The target is bacteriohemerythrin from Methylococcaceae.

Target sequence: MRFDWDQKYEIGNELIDKEHQVFVELIRNVAYSIEDDAESDYIVRLLTEVEKYAEFHFLSEENIMISCRYPERERHRQLHLQLSRRLRDHIEAYQRGESEAVAVLEFLMDWFAQHTVREDLRLAEHIGRLNAHGSA

Starting binder sequence: SKLASVLFNILFRFFDFFAQNEDDVEYFFKLFREYGFFDLLDDYANGKISPREFLREFIDFFLYFIRKIARYRREQARQ

All structures and binding effects described here are predicted by computation rather than measured in a laboratory.

## F62Q and I69T

Would F62Q with I69T hurt the binder's grip on the target? No, predicted binding holds steady against the parent (the best design so far), which is kept. On binder helix 4, F62 rests against target M109 and A113, whereas Q62 only grazes M109. T69 keeps I69's contact with target V117. Binder L63 gains contact with target Q21, perhaps offsetting the lost ring.

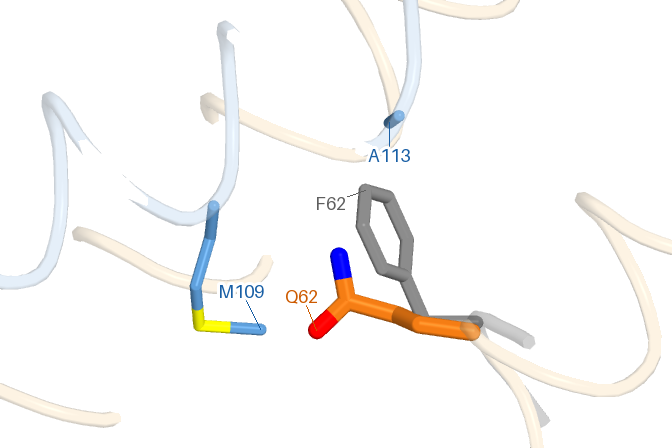
F62Q near target M109 and A113, with the old side chain gray, the new one orange and target residues blue. Each close-up shows one of several predicted models, with close polar atoms joined by dashes; the text follows the consensus of the predictions, so the two can differ.

## L3A and R56K

Is binding impaired by L3A with R56K? No, it is predicted to be preserved, and the parent stays. On helix 1, alanine gives up L3's packing against target A31. However, K56 settles against target R28 and Y32, and binder S1 hydrogen-bonds to target E35, so gains may balance the loss.

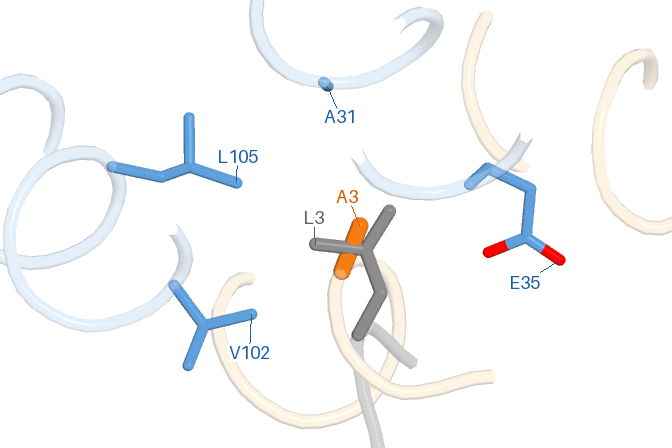
L3A near target A31, E35, V102 and L105.

## S1N and P51L

Does the design with S1N and P51L bind less or more avidly than the parent? About equally, by prediction, so neither is kept. L51 leans on target E35, which proline hardly reaches, while N1 at the binder's tip makes no lasting contact.

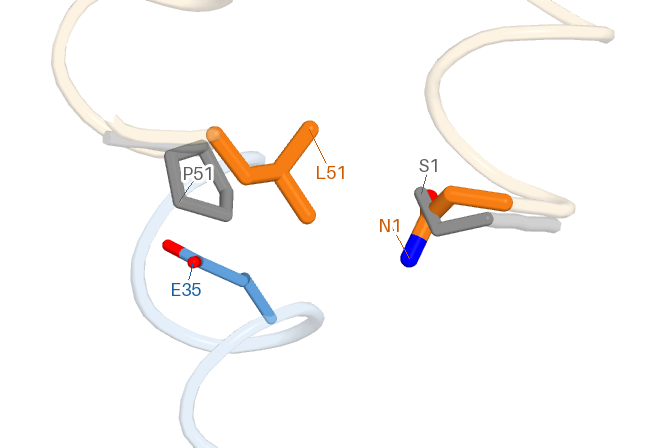
P51L and S1N with target E35.

## F17A

Up, down or flat: predicted binding after F17A? Sharply up, and this design becomes the parent. On helix 1, F17 lies against target R118, which alanine scarcely reaches. Binder F18 now takes over that contact, while I10 gains target D110 and R56 gains target R28. The bulky ring may have been keeping its neighbors from seating well.

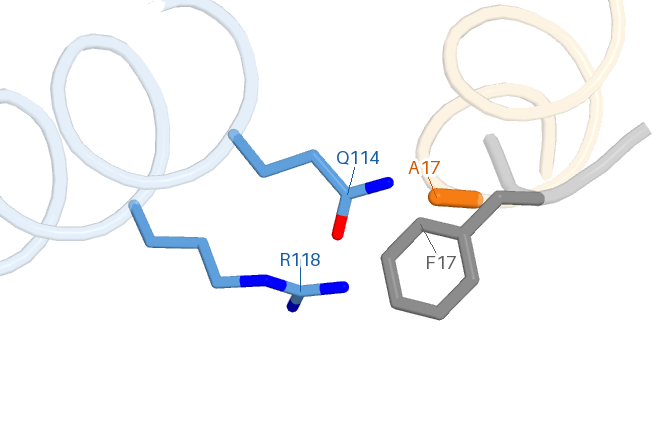
F17A near target Q114 and R118.

## R67Q

Is R67Q an improvement or a regression? Neither: it is predicted to perform on par, and is not kept. Binder R67 hydrogen-bonds to the backbone of target D17 and touches D17 and Q21. Glutamine holds none of these contacts, which suggests they contribute little.

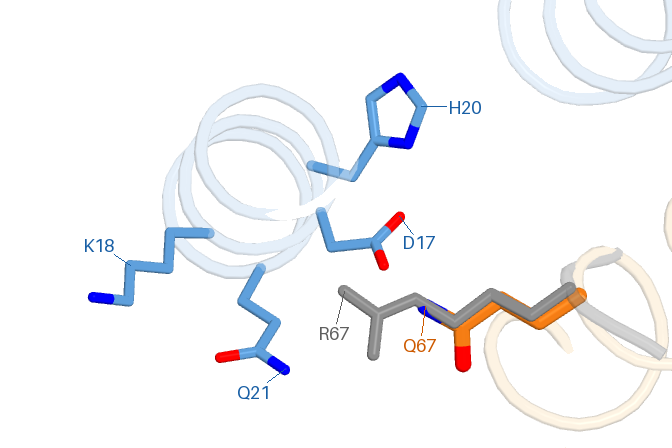
R67Q near target D17, K18, H20 and Q21.

## R74N

Would R74N hurt the binder's grip? Yes, it is predicted to weaken binding, so the parent stays. On helix 4, R74 spans target Y9 and A124, but the shorter asparagine keeps only A124. Binder L3 and I10 also lose contact with target A31 and D110, respectively. Side-chain reach may matter here.

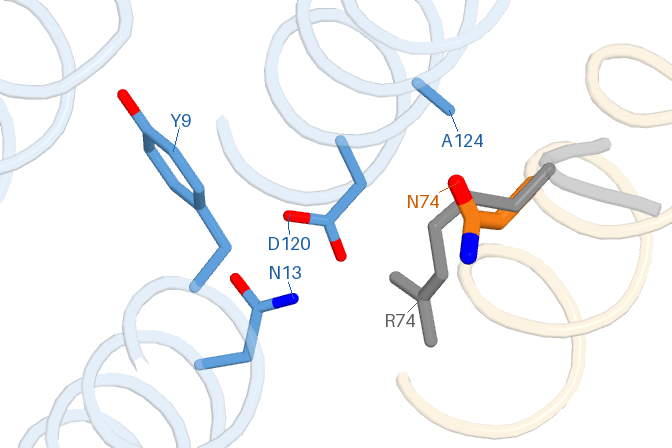
R74N near target Y9, N13, D120 and A124.

## I10H and R52F

Is binding impaired by I10H with R52F? Yes, severely in the prediction, and both are dropped. No reliable bound arrangement emerges. In the parent, I10 nestles against target E106, M109 and D110, while R52 lies on target Y32 and forms a salt bridge with D36. A polar ring may fit poorly beside M109, and phenylalanine cannot form that bridge, so either could be responsible.

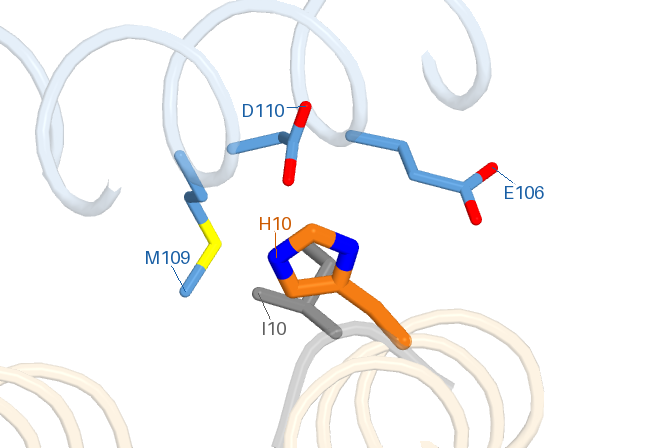
I10H near target E106, M109 and D110.

## P51L and F62W

Does the design with P51L and F62W bind less or more avidly? More avidly, by prediction, and it becomes the parent. L51 again meets target E35. Tryptophan keeps F62's contacts with target M109 and A113 and extends to V24, I27 and F112, a hydrophobic patch suited to a broad ring. Since P51L made no difference alongside S1N, W62 is the likelier contributor, though it is not tested alone.

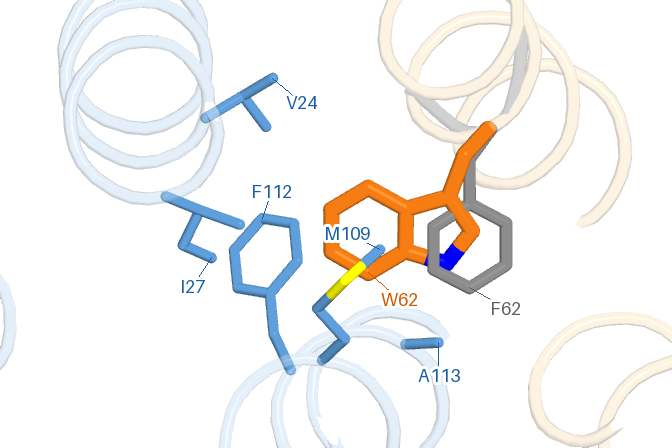
F62W among target V24, I27, M109, F112 and A113.

## I59M

Up, down or flat: predicted binding after I59M? Flat, so I59 stays. Isoleucine rests on target R28, and flexible methionine also reaches V24, I27 and M109, while binder L55 loses target E35. Binder W62 already covers those added residues, so there may be little left to gain.

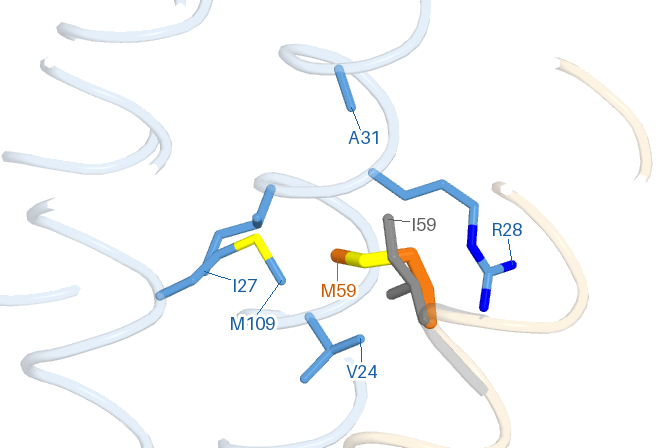
I59M near target V24, I27, R28, A31 and M109.

## R74M

Is R74M an improvement or a regression? Neither, according to the prediction, and R74 stays. Methionine keeps target A124 and adds L121, although binder I69 loses target V117. Taken with R74N, this suggests that length matters more than positive charge at this position.

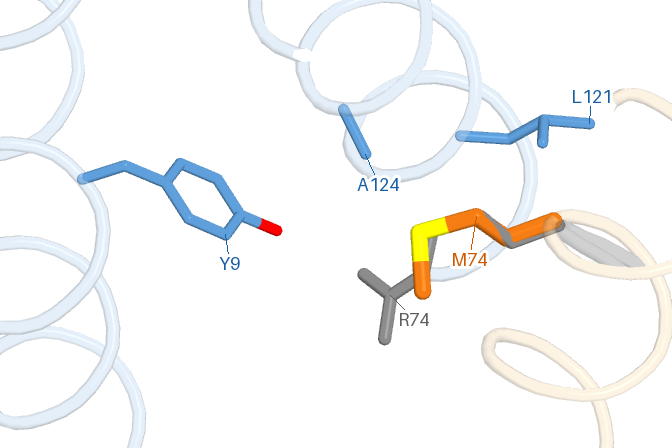
R74M near target Y9, L121 and A124.

## F18L and I59W

Would F18L with I59W hurt the binder's grip? Yes, predicted binding is much weaker, and the parent stays. L18 keeps target V117 but loses F18's contacts with Q114 and R118. W59 pushes into the patch that binder W62 occupies. The binder shifts, breaking the salt bridge from its K2 to target E100. Crowding by the tryptophans is plausible, but so is harm from losing F18's ring.

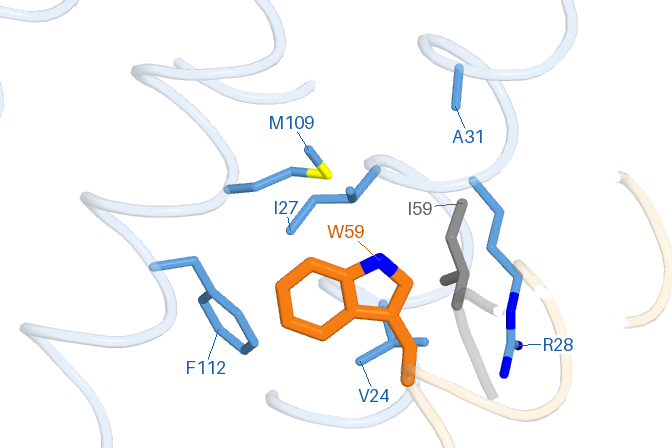
I59W near target V24, I27, R28, A31, M109 and F112.

## L7N and W62E

Is binding impaired by L7N with W62E? Yes, the prediction is greatly impaired, with no dependable binding position, and neither is kept. Binder L7 and W62 both cover target M109. Putting an amide and an acid against this oily surface probably costs both packing and favorable interactions with water.

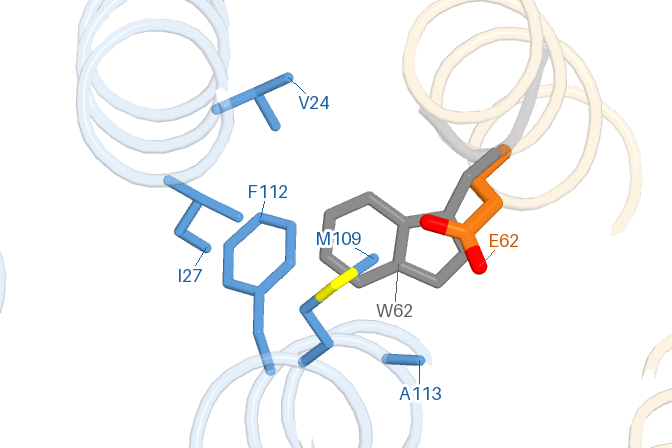
W62E, laid onto the parent's pose, with target V24, I27, M109, F112 and A113.

## R56S

Does the R56S design bind less or more avidly? More avidly, by prediction, and it becomes the parent. Binder R56 has only a backbone hydrogen bond with target R28. Serine hydrogen-bonds to both R28 and Y32 and sits against Y32, although binder L55 loses that ring. A small hydroxyl probably fits better here, and it removes a positive charge beside target R28.

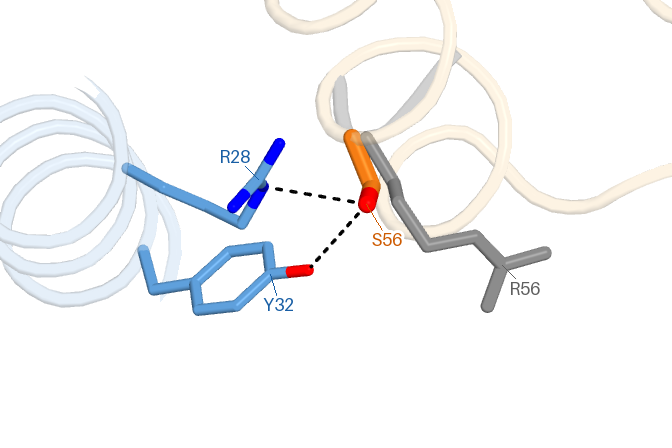
R56S near target R28 and Y32.

## K2S and R13K

Up, down or flat: predicted binding after K2S with R13K? Down, so both are dropped. Serine loses K2's salt bridge to target E100 and most of its contact with V102. Binder R13 bridges target E106 and D110, whereas lysine, lacking arginine's broad charged head, holds only E106. Either loss could explain the decline.

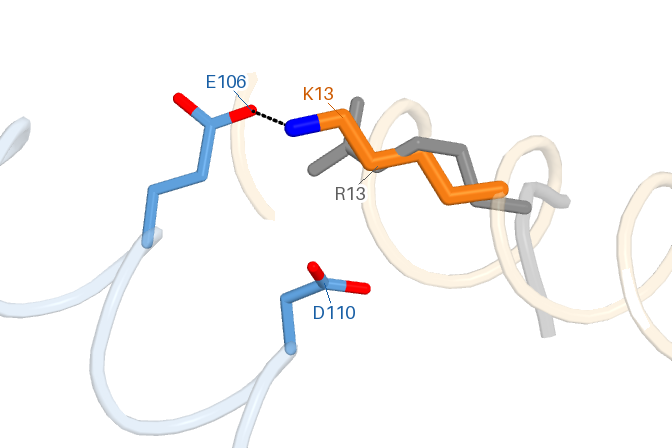
R13K near target E106 and D110.

## N9R

Is N9R an improvement or a regression? Neither: predicted binding is on par, and N9 stays. On helix 1, arginine turns a glancing contact with target E106 into a salt bridge. Binder R13 already pairs with that acid, which may make another partner redundant.

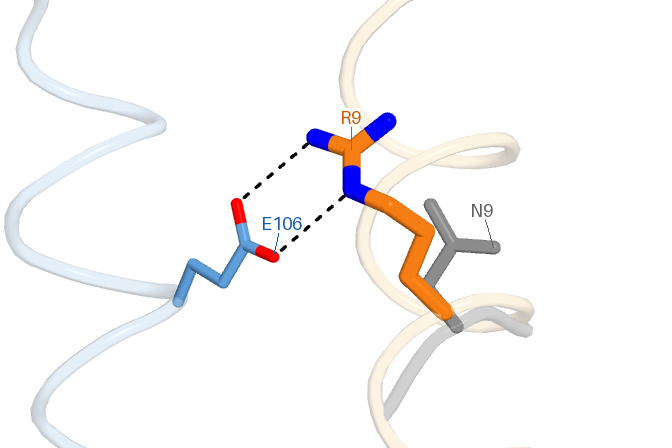
N9R near target E106.

## L3A and L7M

Would L3A with L7M hurt the binder's grip? Yes, predicted binding falls steeply, and the parent stays. A3 loses target A31, M7 still touches target M109, and binder W62 loses target I27. L3A was tolerated alongside R56K in an earlier parent, so L7M or the combination may be responsible. These modest contact changes do not fully explain the drop.

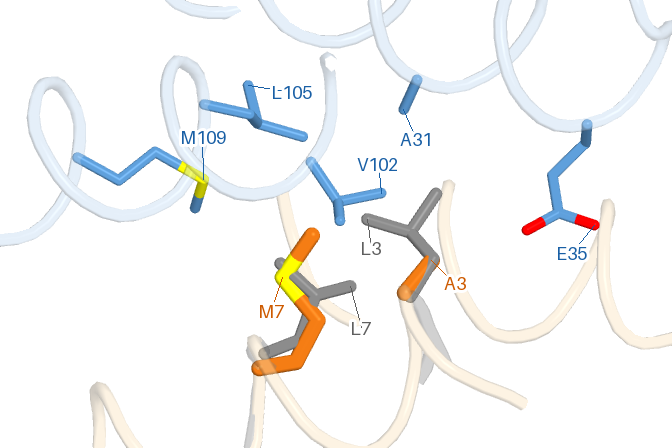
L3A and L7M near target A31, E35, V102, L105 and M109.

## K2R and W62Q

Is binding impaired by K2R with W62Q? Yes, heavily in the prediction, which yields no convincing complex, and both are dropped. Arginine retains the charge K2 offers target E100, whereas glutamine cannot match W62's hydrophobic coverage, making it the stronger suspect. Yet Q62 was tolerated in the first design, so its cost probably depends on the surrounding substitutions.

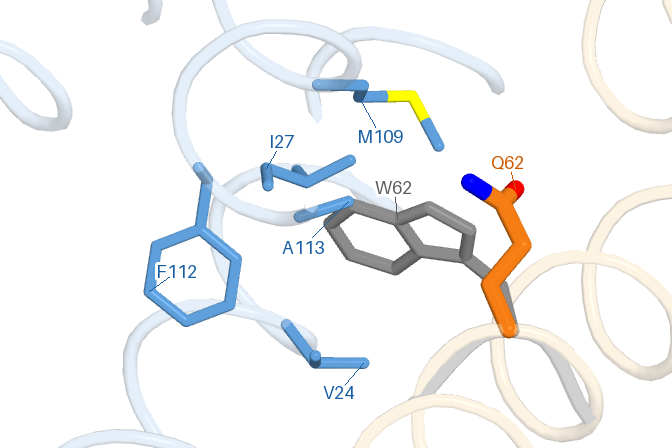
W62Q, laid onto the parent's pose, with target V24, I27, M109, F112 and A113.

## I10V and L63E

Does the design with I10V and L63E bind less or more avidly? More avidly, by prediction, and both are kept. The smaller V10 retains target E106 and M109 and adds D110. E63 keeps target V24 but gives up L63's contacts with H20 and Q21. Elsewhere, binder R52 gains a salt bridge to target E35, and L55 regains target Y32. The binder may settle more snugly, but neither substitution can be credited alone.

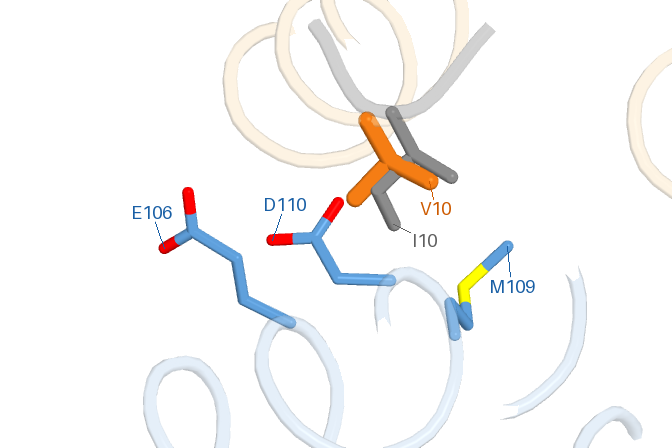
I10V near target E106, M109 and D110.

## What the target favors

The best design carries I10V, F17A, P51L, R56S, F62W and L63E, and is predicted to bind far better than the starting binder.

Its sequence: SKLASVLFNVLFRFFDAFAQNEDDVEYFFKLFREYGFFDLLDDYANGKISLREFLSEFIDFWEYFIRKIARYRREQARQ

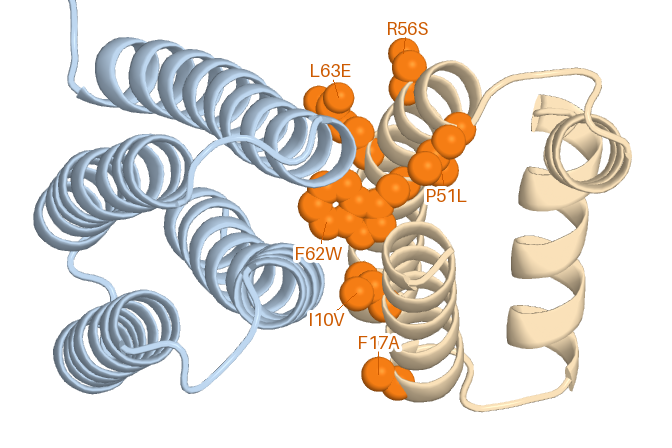
The whole final complex, with the target pale blue, the binder pale orange and side chains that differ from the start as orange spheres.

The predictions favor a hydrophobic center built from binder helices 1 and 4. Binder W62 covers target V24, I27, M109, F112 and A113, while binder L7 and V10 flank M109. Binder I66 lies on target F112, A113 and T116, and the rings of binder F14 and F18 cover target V117.

Around this center, the favored design matches charges: binder K2 with target E100, R13 with E106 and D110, R52 with E35 and D36, and D60 with R28. Binder position 74 appears to need a long side chain, either arginine or methionine. The clearest individual gains come from smaller residues, alanine at binder position 17 and serine at 56.

The predictions argue against polar replacements in the finished hydrophobic center, a second tryptophan at binder position 59, and trimming the charged contacts or leucines of helix 1, although these warnings all rest on paired substitutions. Extra contact with target residues that are already engaged, as with I59M and N9R, brings no predicted gain.